A methionine on one of the target's helices lay in the midst of the modelled binding site, with both interface helices of a 64-residue minibinder leaning against it. The target was the SWIB/MDM2 domain of the uncharacterized Arabidopsis thaliana protein At5g08430. All structures were computed, and effects on binding were estimated from those models rather than measured.

Target sequence: RFEFVGWGSRQLIEFLHSLGKDTSEMISRYDVSDTIAKYISKEGLLDPSNKKKVVCDKRLVLLFGTRTIFRMKVYDLLEKHYKE

Starting binder sequence: SVFILIKILIKIGRKLYEKYASEELYNLVLFLYHLRDKAKEEGIPKEEVIKIIIKQIKEFLKKV

Co-folded model of the target and the binder:
């Protein structure tokens, strides 16, 4: 379903590029997840009434396709964005 | 099996995150996901996995 640009989906690669990350070589699943976790904290995207939920900004909506996600599901949500 | 142990710890960590929602808890759970994937790929012995988990918990406790 996804178009892939090398090791990652177009959405994932574009998200990482928007943060200034070099995607020419594969980035580990742990490092991608850590990058997104740090982005969520830096941009203050946690729901202030329920910190287990992320209120996605425009960049994260382009990546995940939804306005709200559970923070603990980010690792699993990324699985479909890696080329196997 | 080591996968069952890691899965249980992830479930516990996620429940703790619901109550405390700290960056340190999130990072610990993320590390447990990483360890699950590495253990699946490399077949790490249970005793070694337990040592790694204990070390990570000790590192976590130093930050709180």

Initially, binder helix 1 faced target Lys51, Lys52, Arg71 and Met72, while helix 2 ran from Arg71 and Met72 toward target Tyr30 and Tyr75. Each step introduced one mutation into the parent, meaning the best design up to that point.

In the models, His34Ile in helix 2 was a loss for binding. The histidine had rested against target Tyr30, and isoleucine touched both Tyr30 and Tyr75. Binder Arg14 and Tyr33 gained contacts with target Asp76, but binder Leu30 left target Ser33 and Asp34, and binder Glu23 left target Ser41. The β-branched side chain may have reseated the helix unfavorably.

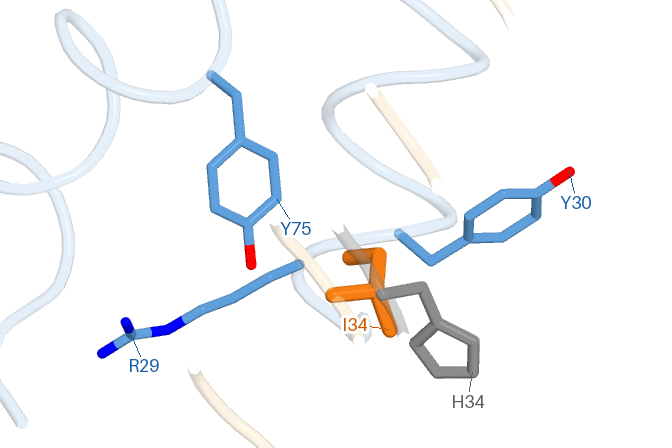
Binder His34Ile, with the old side chain in gray, the new one in orange, and target Arg29, Tyr30 and Tyr75 in blue. Dashes in these pictures mark polar contacts in a single prediction; a bond that most other predictions lack is treated as absent in the text.

For the Glu23Gln variant, the predicted strength of binding shrank. Near the start of helix 2, glutamate had formed a salt bridge with target Arg71 and a hydrogen bond to target Ser41. Glutamine, similar in size but neutral, made only a hydrogen bond to Arg71, suggesting that the negative charge mattered.

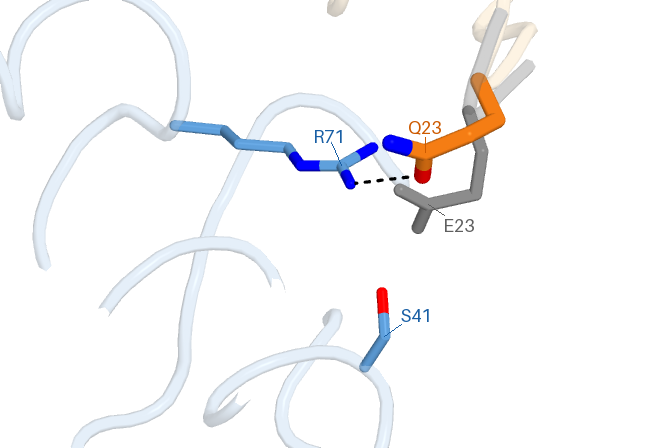
Binder Glu23Gln with target Ser41 and Arg71.

When Tyr26Trp was engineered into helix 2, the target was predicted to find the binder a looser partner. Tyrosine had nestled against target Ala37, Arg71 and Met72. Tryptophan could not be placed reliably, so crowding by its larger ring remained only a possible explanation.

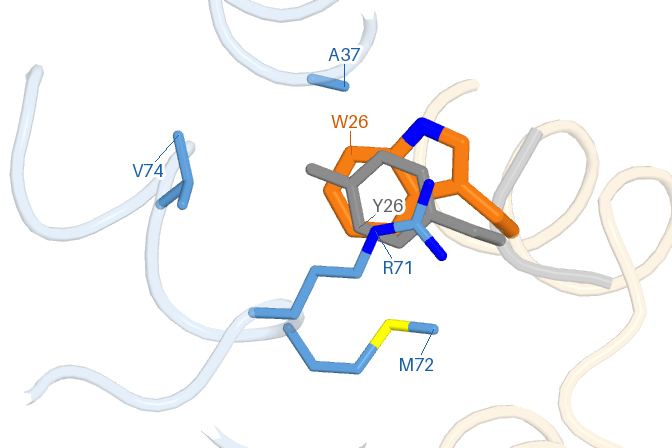
Binder Tyr26Trp with target Ala37, Arg71, Met72 and Val74.

The next step was Leu30Gln, which tended to leave computed binding alone. In the middle of helix 2, leucine had touched target Tyr30, Ser33, Asp34 and Tyr75, and glutamine traded this packing for a hydrogen bond to Ser33. New polar contacts elsewhere, including those from binder Arg14 and Tyr33 to target Asp76, may have balanced the exchange. The parent kept leucine.

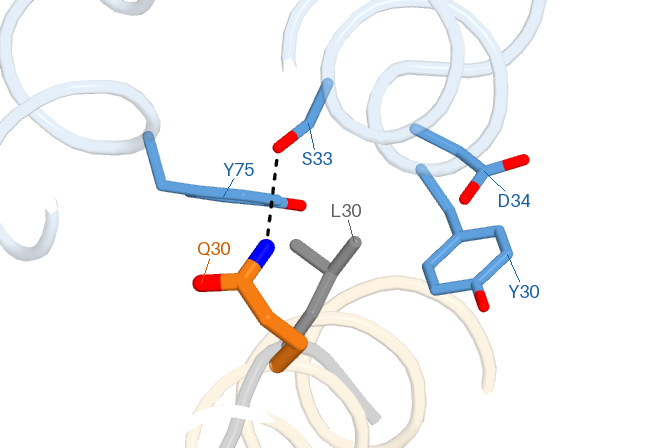
Binder Leu30Gln with target Tyr30, Ser33, Asp34 and Tyr75.

Arg14Leu in helix 1 amounted to a predicted loss for binding. Arginine had lain against target Met72, close to the like charge of target Lys73. Leucine removed that potential repulsion but yielded no dependable model of the complex. Arginine's reach or polarity was apparently worth more than any cost of the neighboring charge.

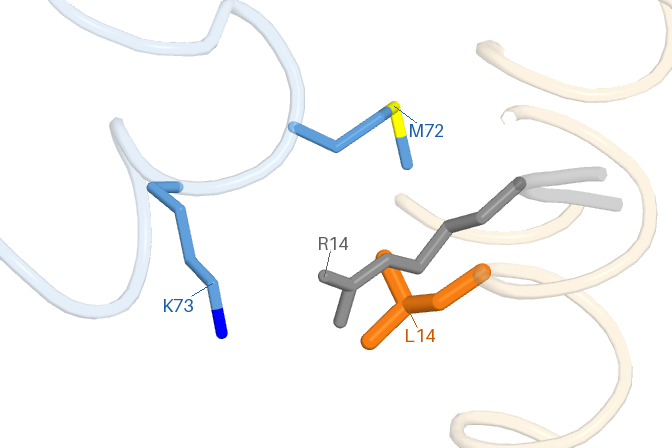
Binder Arg14Leu with target Met72 and Lys73.

For the His34Phe variant, the modelled strength of binding persisted. Phenylalanine met target Tyr30 as histidine had, and binder Phe31 joined it there, while binder Tyr17 lost its packing with target Lys52. One flat ring seemed able to stand in for another, and the mutation was not retained.

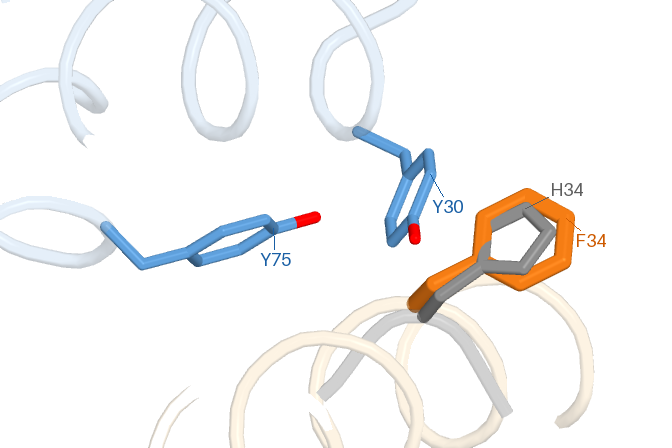
Binder His34Phe with target Tyr30 and Tyr75.

With Ala21Gly in the loop between helices 1 and 2, the binder was expected to be an essentially unchanged partner. Alanine had touched target Lys51, which glycine only grazed. The methyl group therefore appeared to contribute little, and alanine stayed in the parent.

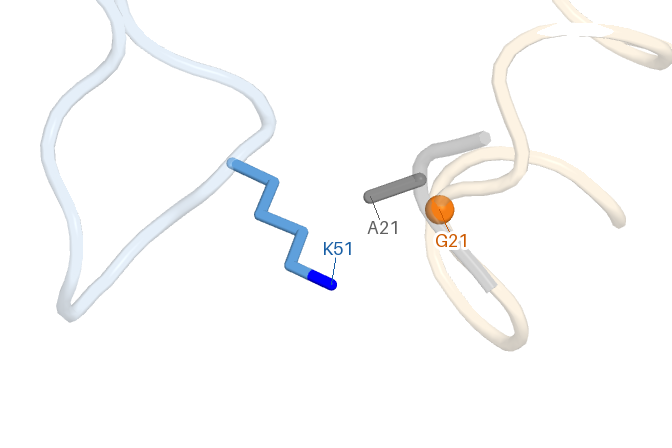
Binder Ala21Gly with target Lys51.

Next came Leu30His, which tended to improve predicted binding. Histidine preserved leucine's packing against target Tyr30, Asp34 and Tyr75 and added hydrogen bonds to Asp34 and Tyr75. Elsewhere, binder Arg14 gained a salt bridge with target Asp76, although contacts with target Ala37 and Ser41 lapsed. This partly aromatic, partly polar patch probably suited a ring that could both pack and hydrogen-bond, whereas leucine and glutamine had each done just one. The variant became the parent.

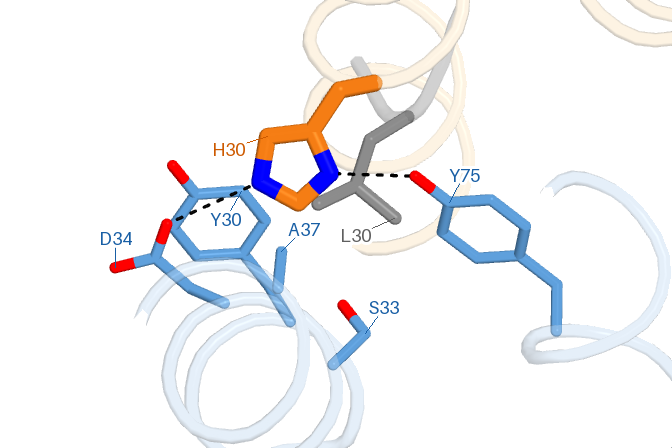
Binder Leu30His with target Tyr30, Ser33, Asp34, Ala37 and Tyr75.

As computed, Tyr33Asn in helix 2 was a loss for binding. Asparagine still touched target Tyr75, as tyrosine had, but binder His30 exchanged its hydrogen bonds to target Asp34 and Tyr75 for one to Ser33. The larger aromatic side chain may have covered Tyr75 better and helped to position the histidine a turn away.

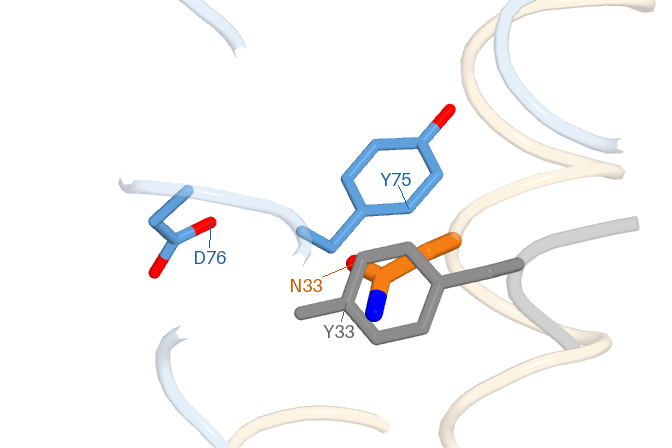
Binder Tyr33Asn with target Tyr75 and Asp76.

For the Tyr17Glu variant, the predicted strength of binding shrank sharply. From helix 1, tyrosine had lain against target Lys52, Arg71 and Met72 and hydrogen-bonded to Arg71 and the Lys51 backbone. Glutamate might have seemed a match for these basic neighbors, yet no trustworthy arrangement emerged. Loss of the ring's packing surface was a likely cause.

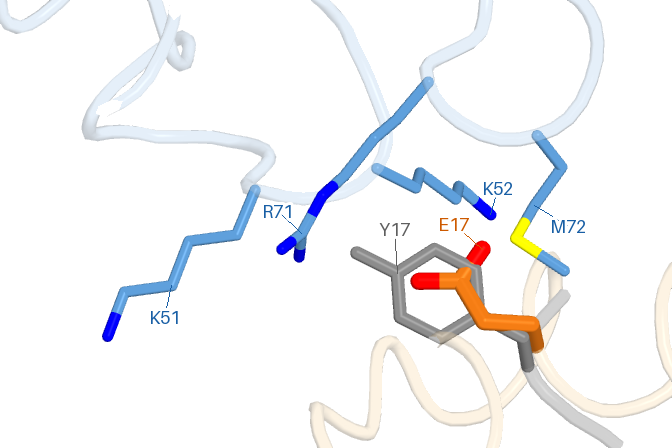
Binder Tyr17Glu with target Lys51, Lys52, Arg71 and Met72.

Once Ala21Asn was built into the loop, the binder was modelled as a looser partner. In this parent, alanine only brushed target Lys51 and Lys52. Asparagine settled against Lys52, but binder Arg14, Tyr17 and His30 lost interactions with target Met72, Arg71 and Tyr75, respectively. Accommodating a larger loop residue may have disturbed more valuable contacts.

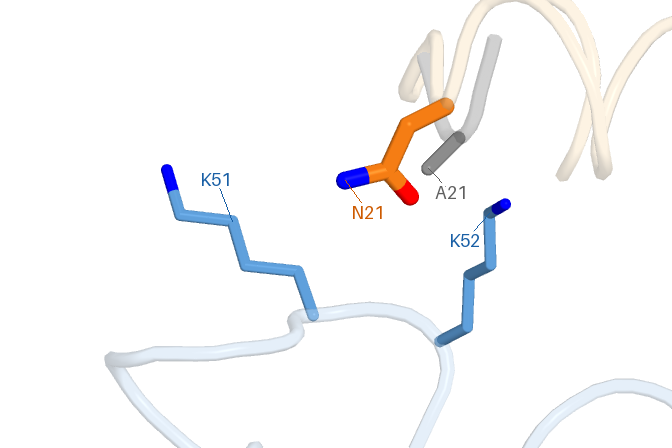
Binder Ala21Asn with target Lys51 and Lys52.

The following step was Leu9Lys, which tended to worsen computed binding. Neither side chain at this helix 1 position made lasting contact with the target, so direct contacts did not explain the result. Binder His30 lost its hydrogen bonds to target Asp34 and Tyr75, hinting at an indirect effect on how the helices sat.

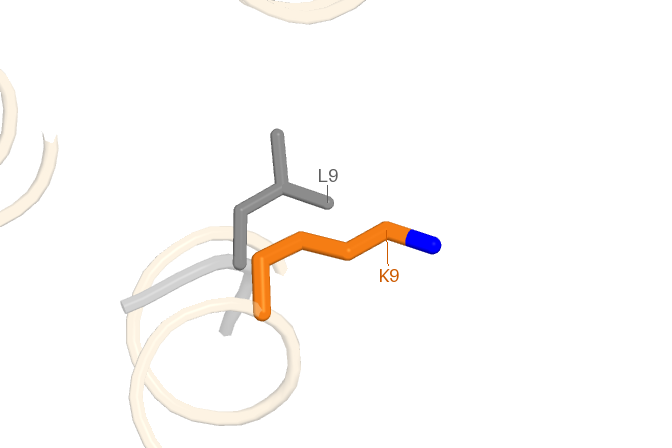
Binder Leu9Lys, with no target residue near enough to be drawn.

By prediction, His34Arg was a gain for binding. Arginine kept histidine's contact with target Tyr30, added a hydrogen bond to its backbone and reached target Asp34. Binder Asp37 and Lys38 also closed onto Tyr30, although binder His30 lost its packing there and its hydrogen bond to Asp34. A long, positively charged side chain plausibly served the neighboring aromatic and acidic residues together, as isoleucine and phenylalanine had not. The mutation was carried forward alongside Leu30His.

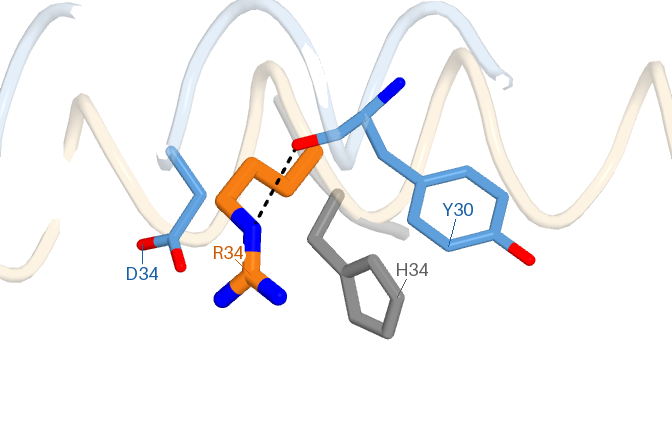
Binder His34Arg with target Tyr30 and Asp34.

For the Glu23Asp variant, the expected strength of binding held steady. Aspartate preserved glutamate's salt bridge with target Arg71 and added one with target Lys51, without evident net benefit. Together with the glutamine result, this suggested that charge mattered more than length here. The parent kept glutamate.

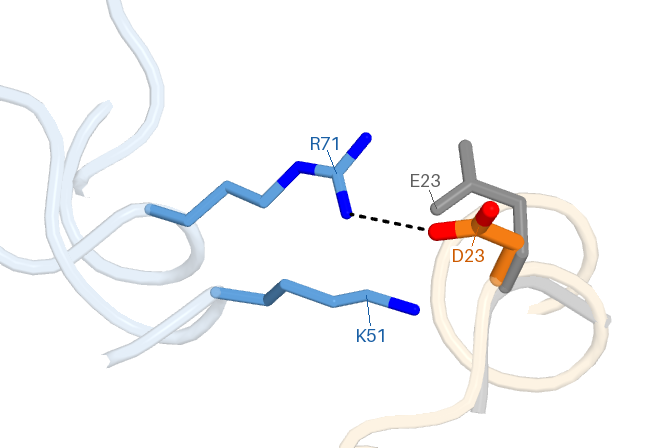
Binder Glu23Asp with target Lys51 and Arg71.

When Arg34Lys was introduced, the target was predicted to find the binder a slightly tighter partner. Lysine gave up the hydrogen bond to the backbone of target Tyr30, but still lay against Tyr30 and Asp34 and now formed a salt bridge with the latter. Binder His30 regained its hydrogen bond to target Asp34, and binder Glu18 gained a salt bridge with target Lys52. Better charge pairing may have provided the small advantage, and this variant became the parent.

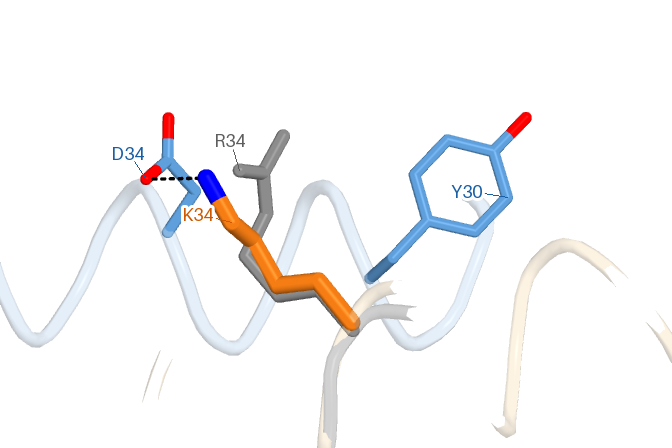
Binder Arg34Lys with target Tyr30 and Asp34.

Then came Tyr26Gln, which worsened modelled binding greatly. Tyrosine had been seated against target Arg71 and Met72, whereas the position of glutamine could not be established with confidence. Since tryptophan had also fared poorly, the site seemed to favor an aromatic ring of about tyrosine's size.

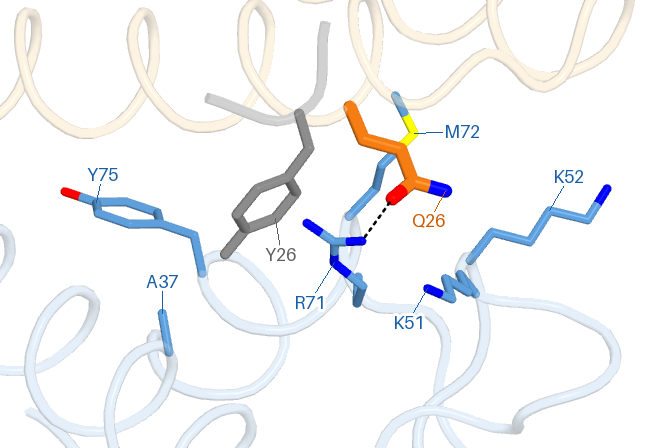
Binder Tyr26Gln with nearby target residues, including Ala37, Arg71, Met72 and Tyr75.

Judging by the models, Tyr17Phe made little difference to binding. Removing the hydroxyl eliminated the hydrogen bonds to target Arg71 and the Lys51 backbone, but the ring stayed against target Lys52 and Met72. Set beside the glutamate result, this implied that the ring supplied most of the residue's value. Tyrosine remained in the parent.

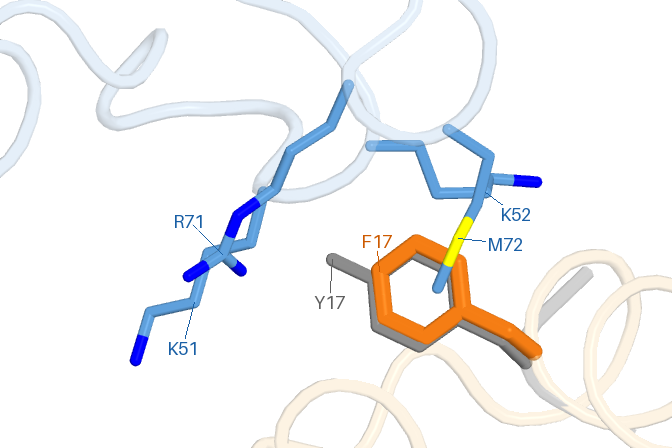
Binder Tyr17Phe with target Lys51, Lys52, Arg71 and Met72.

For the His30Ser variant, the computed strength of binding fell steeply. Serine kept a hydrogen bond to target Tyr75 but lost histidine's bond to Asp34 and its packing against Ser33 and Tyr75. On helix 1, binder Arg14 left target Met72, and binder Tyr17 lost its hydrogen bonds. Serine was probably too short to fill the space that leucine, glutamine or histidine could occupy, and it was not adopted.

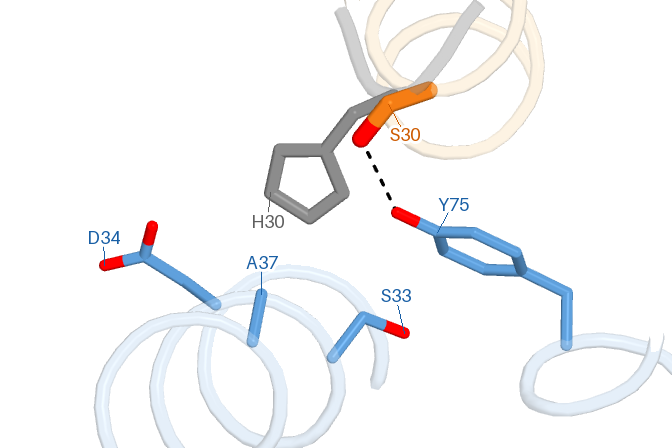
Binder His30Ser with target Ser33, Asp34, Ala37 and Tyr75.

The best design overall was Leu30His/His34Lys. Its interface was modelled with confidence, and its predicted binding was far better than that of the starting design.

Final binder sequence: SVFILIKILIKIGRKLYEKYASEELYNLVHFLYKLRDKAKEEGIPKEEVIKIIIKQIKEFLKKV

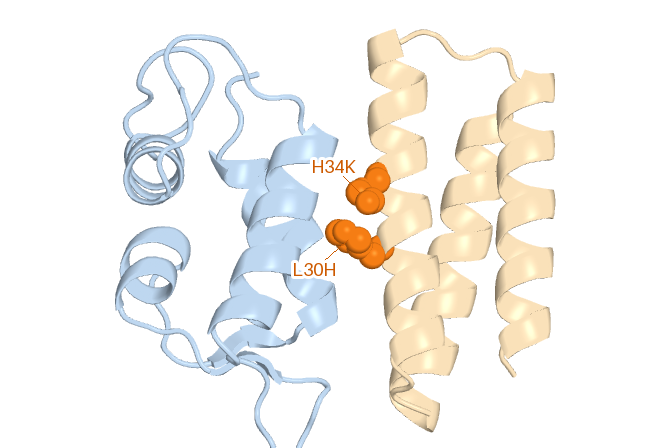
The whole final complex, with the target in pale blue, the binder in pale orange and the Leu30His/His34Lys side chains as orange spheres.

Taken together, the predictions favored a binder that set aromatic rings against target Met72 and its basic neighbors, with tyrosine or phenylalanine at binder position 17 and tyrosine at 26. Around these rings they favored arginine at 14, which touched Met72 and paired with target Asp76, and either acidic residue at 23, opposite target Arg71.

The predicted gains arose where helix 2 crossed target Tyr30, Asp34 and Tyr75. There the models preferred side chains that combined packing with polar bonding, namely histidine at binder position 30 and lysine, or nearly as well arginine, at 34, supported by tyrosine at 33. In the final model, binder Asp37, Lys38, Glu41 and Glu42 also gathered around target Tyr30, binder Val29 touched target Met72, and binder Arg36 paired with target Glu79, although none of these positions was tested by mutation.

The predictions argued against replacing the binder's rings at 17, 26 or 33 with smaller polar side chains, enlarging 26 to tryptophan, removing the charge at 14 or 23, or placing serine at 30 or isoleucine at 34. Beyond the main contacts, they favored keeping loop position 21 small and retaining leucine rather than lysine at position 9.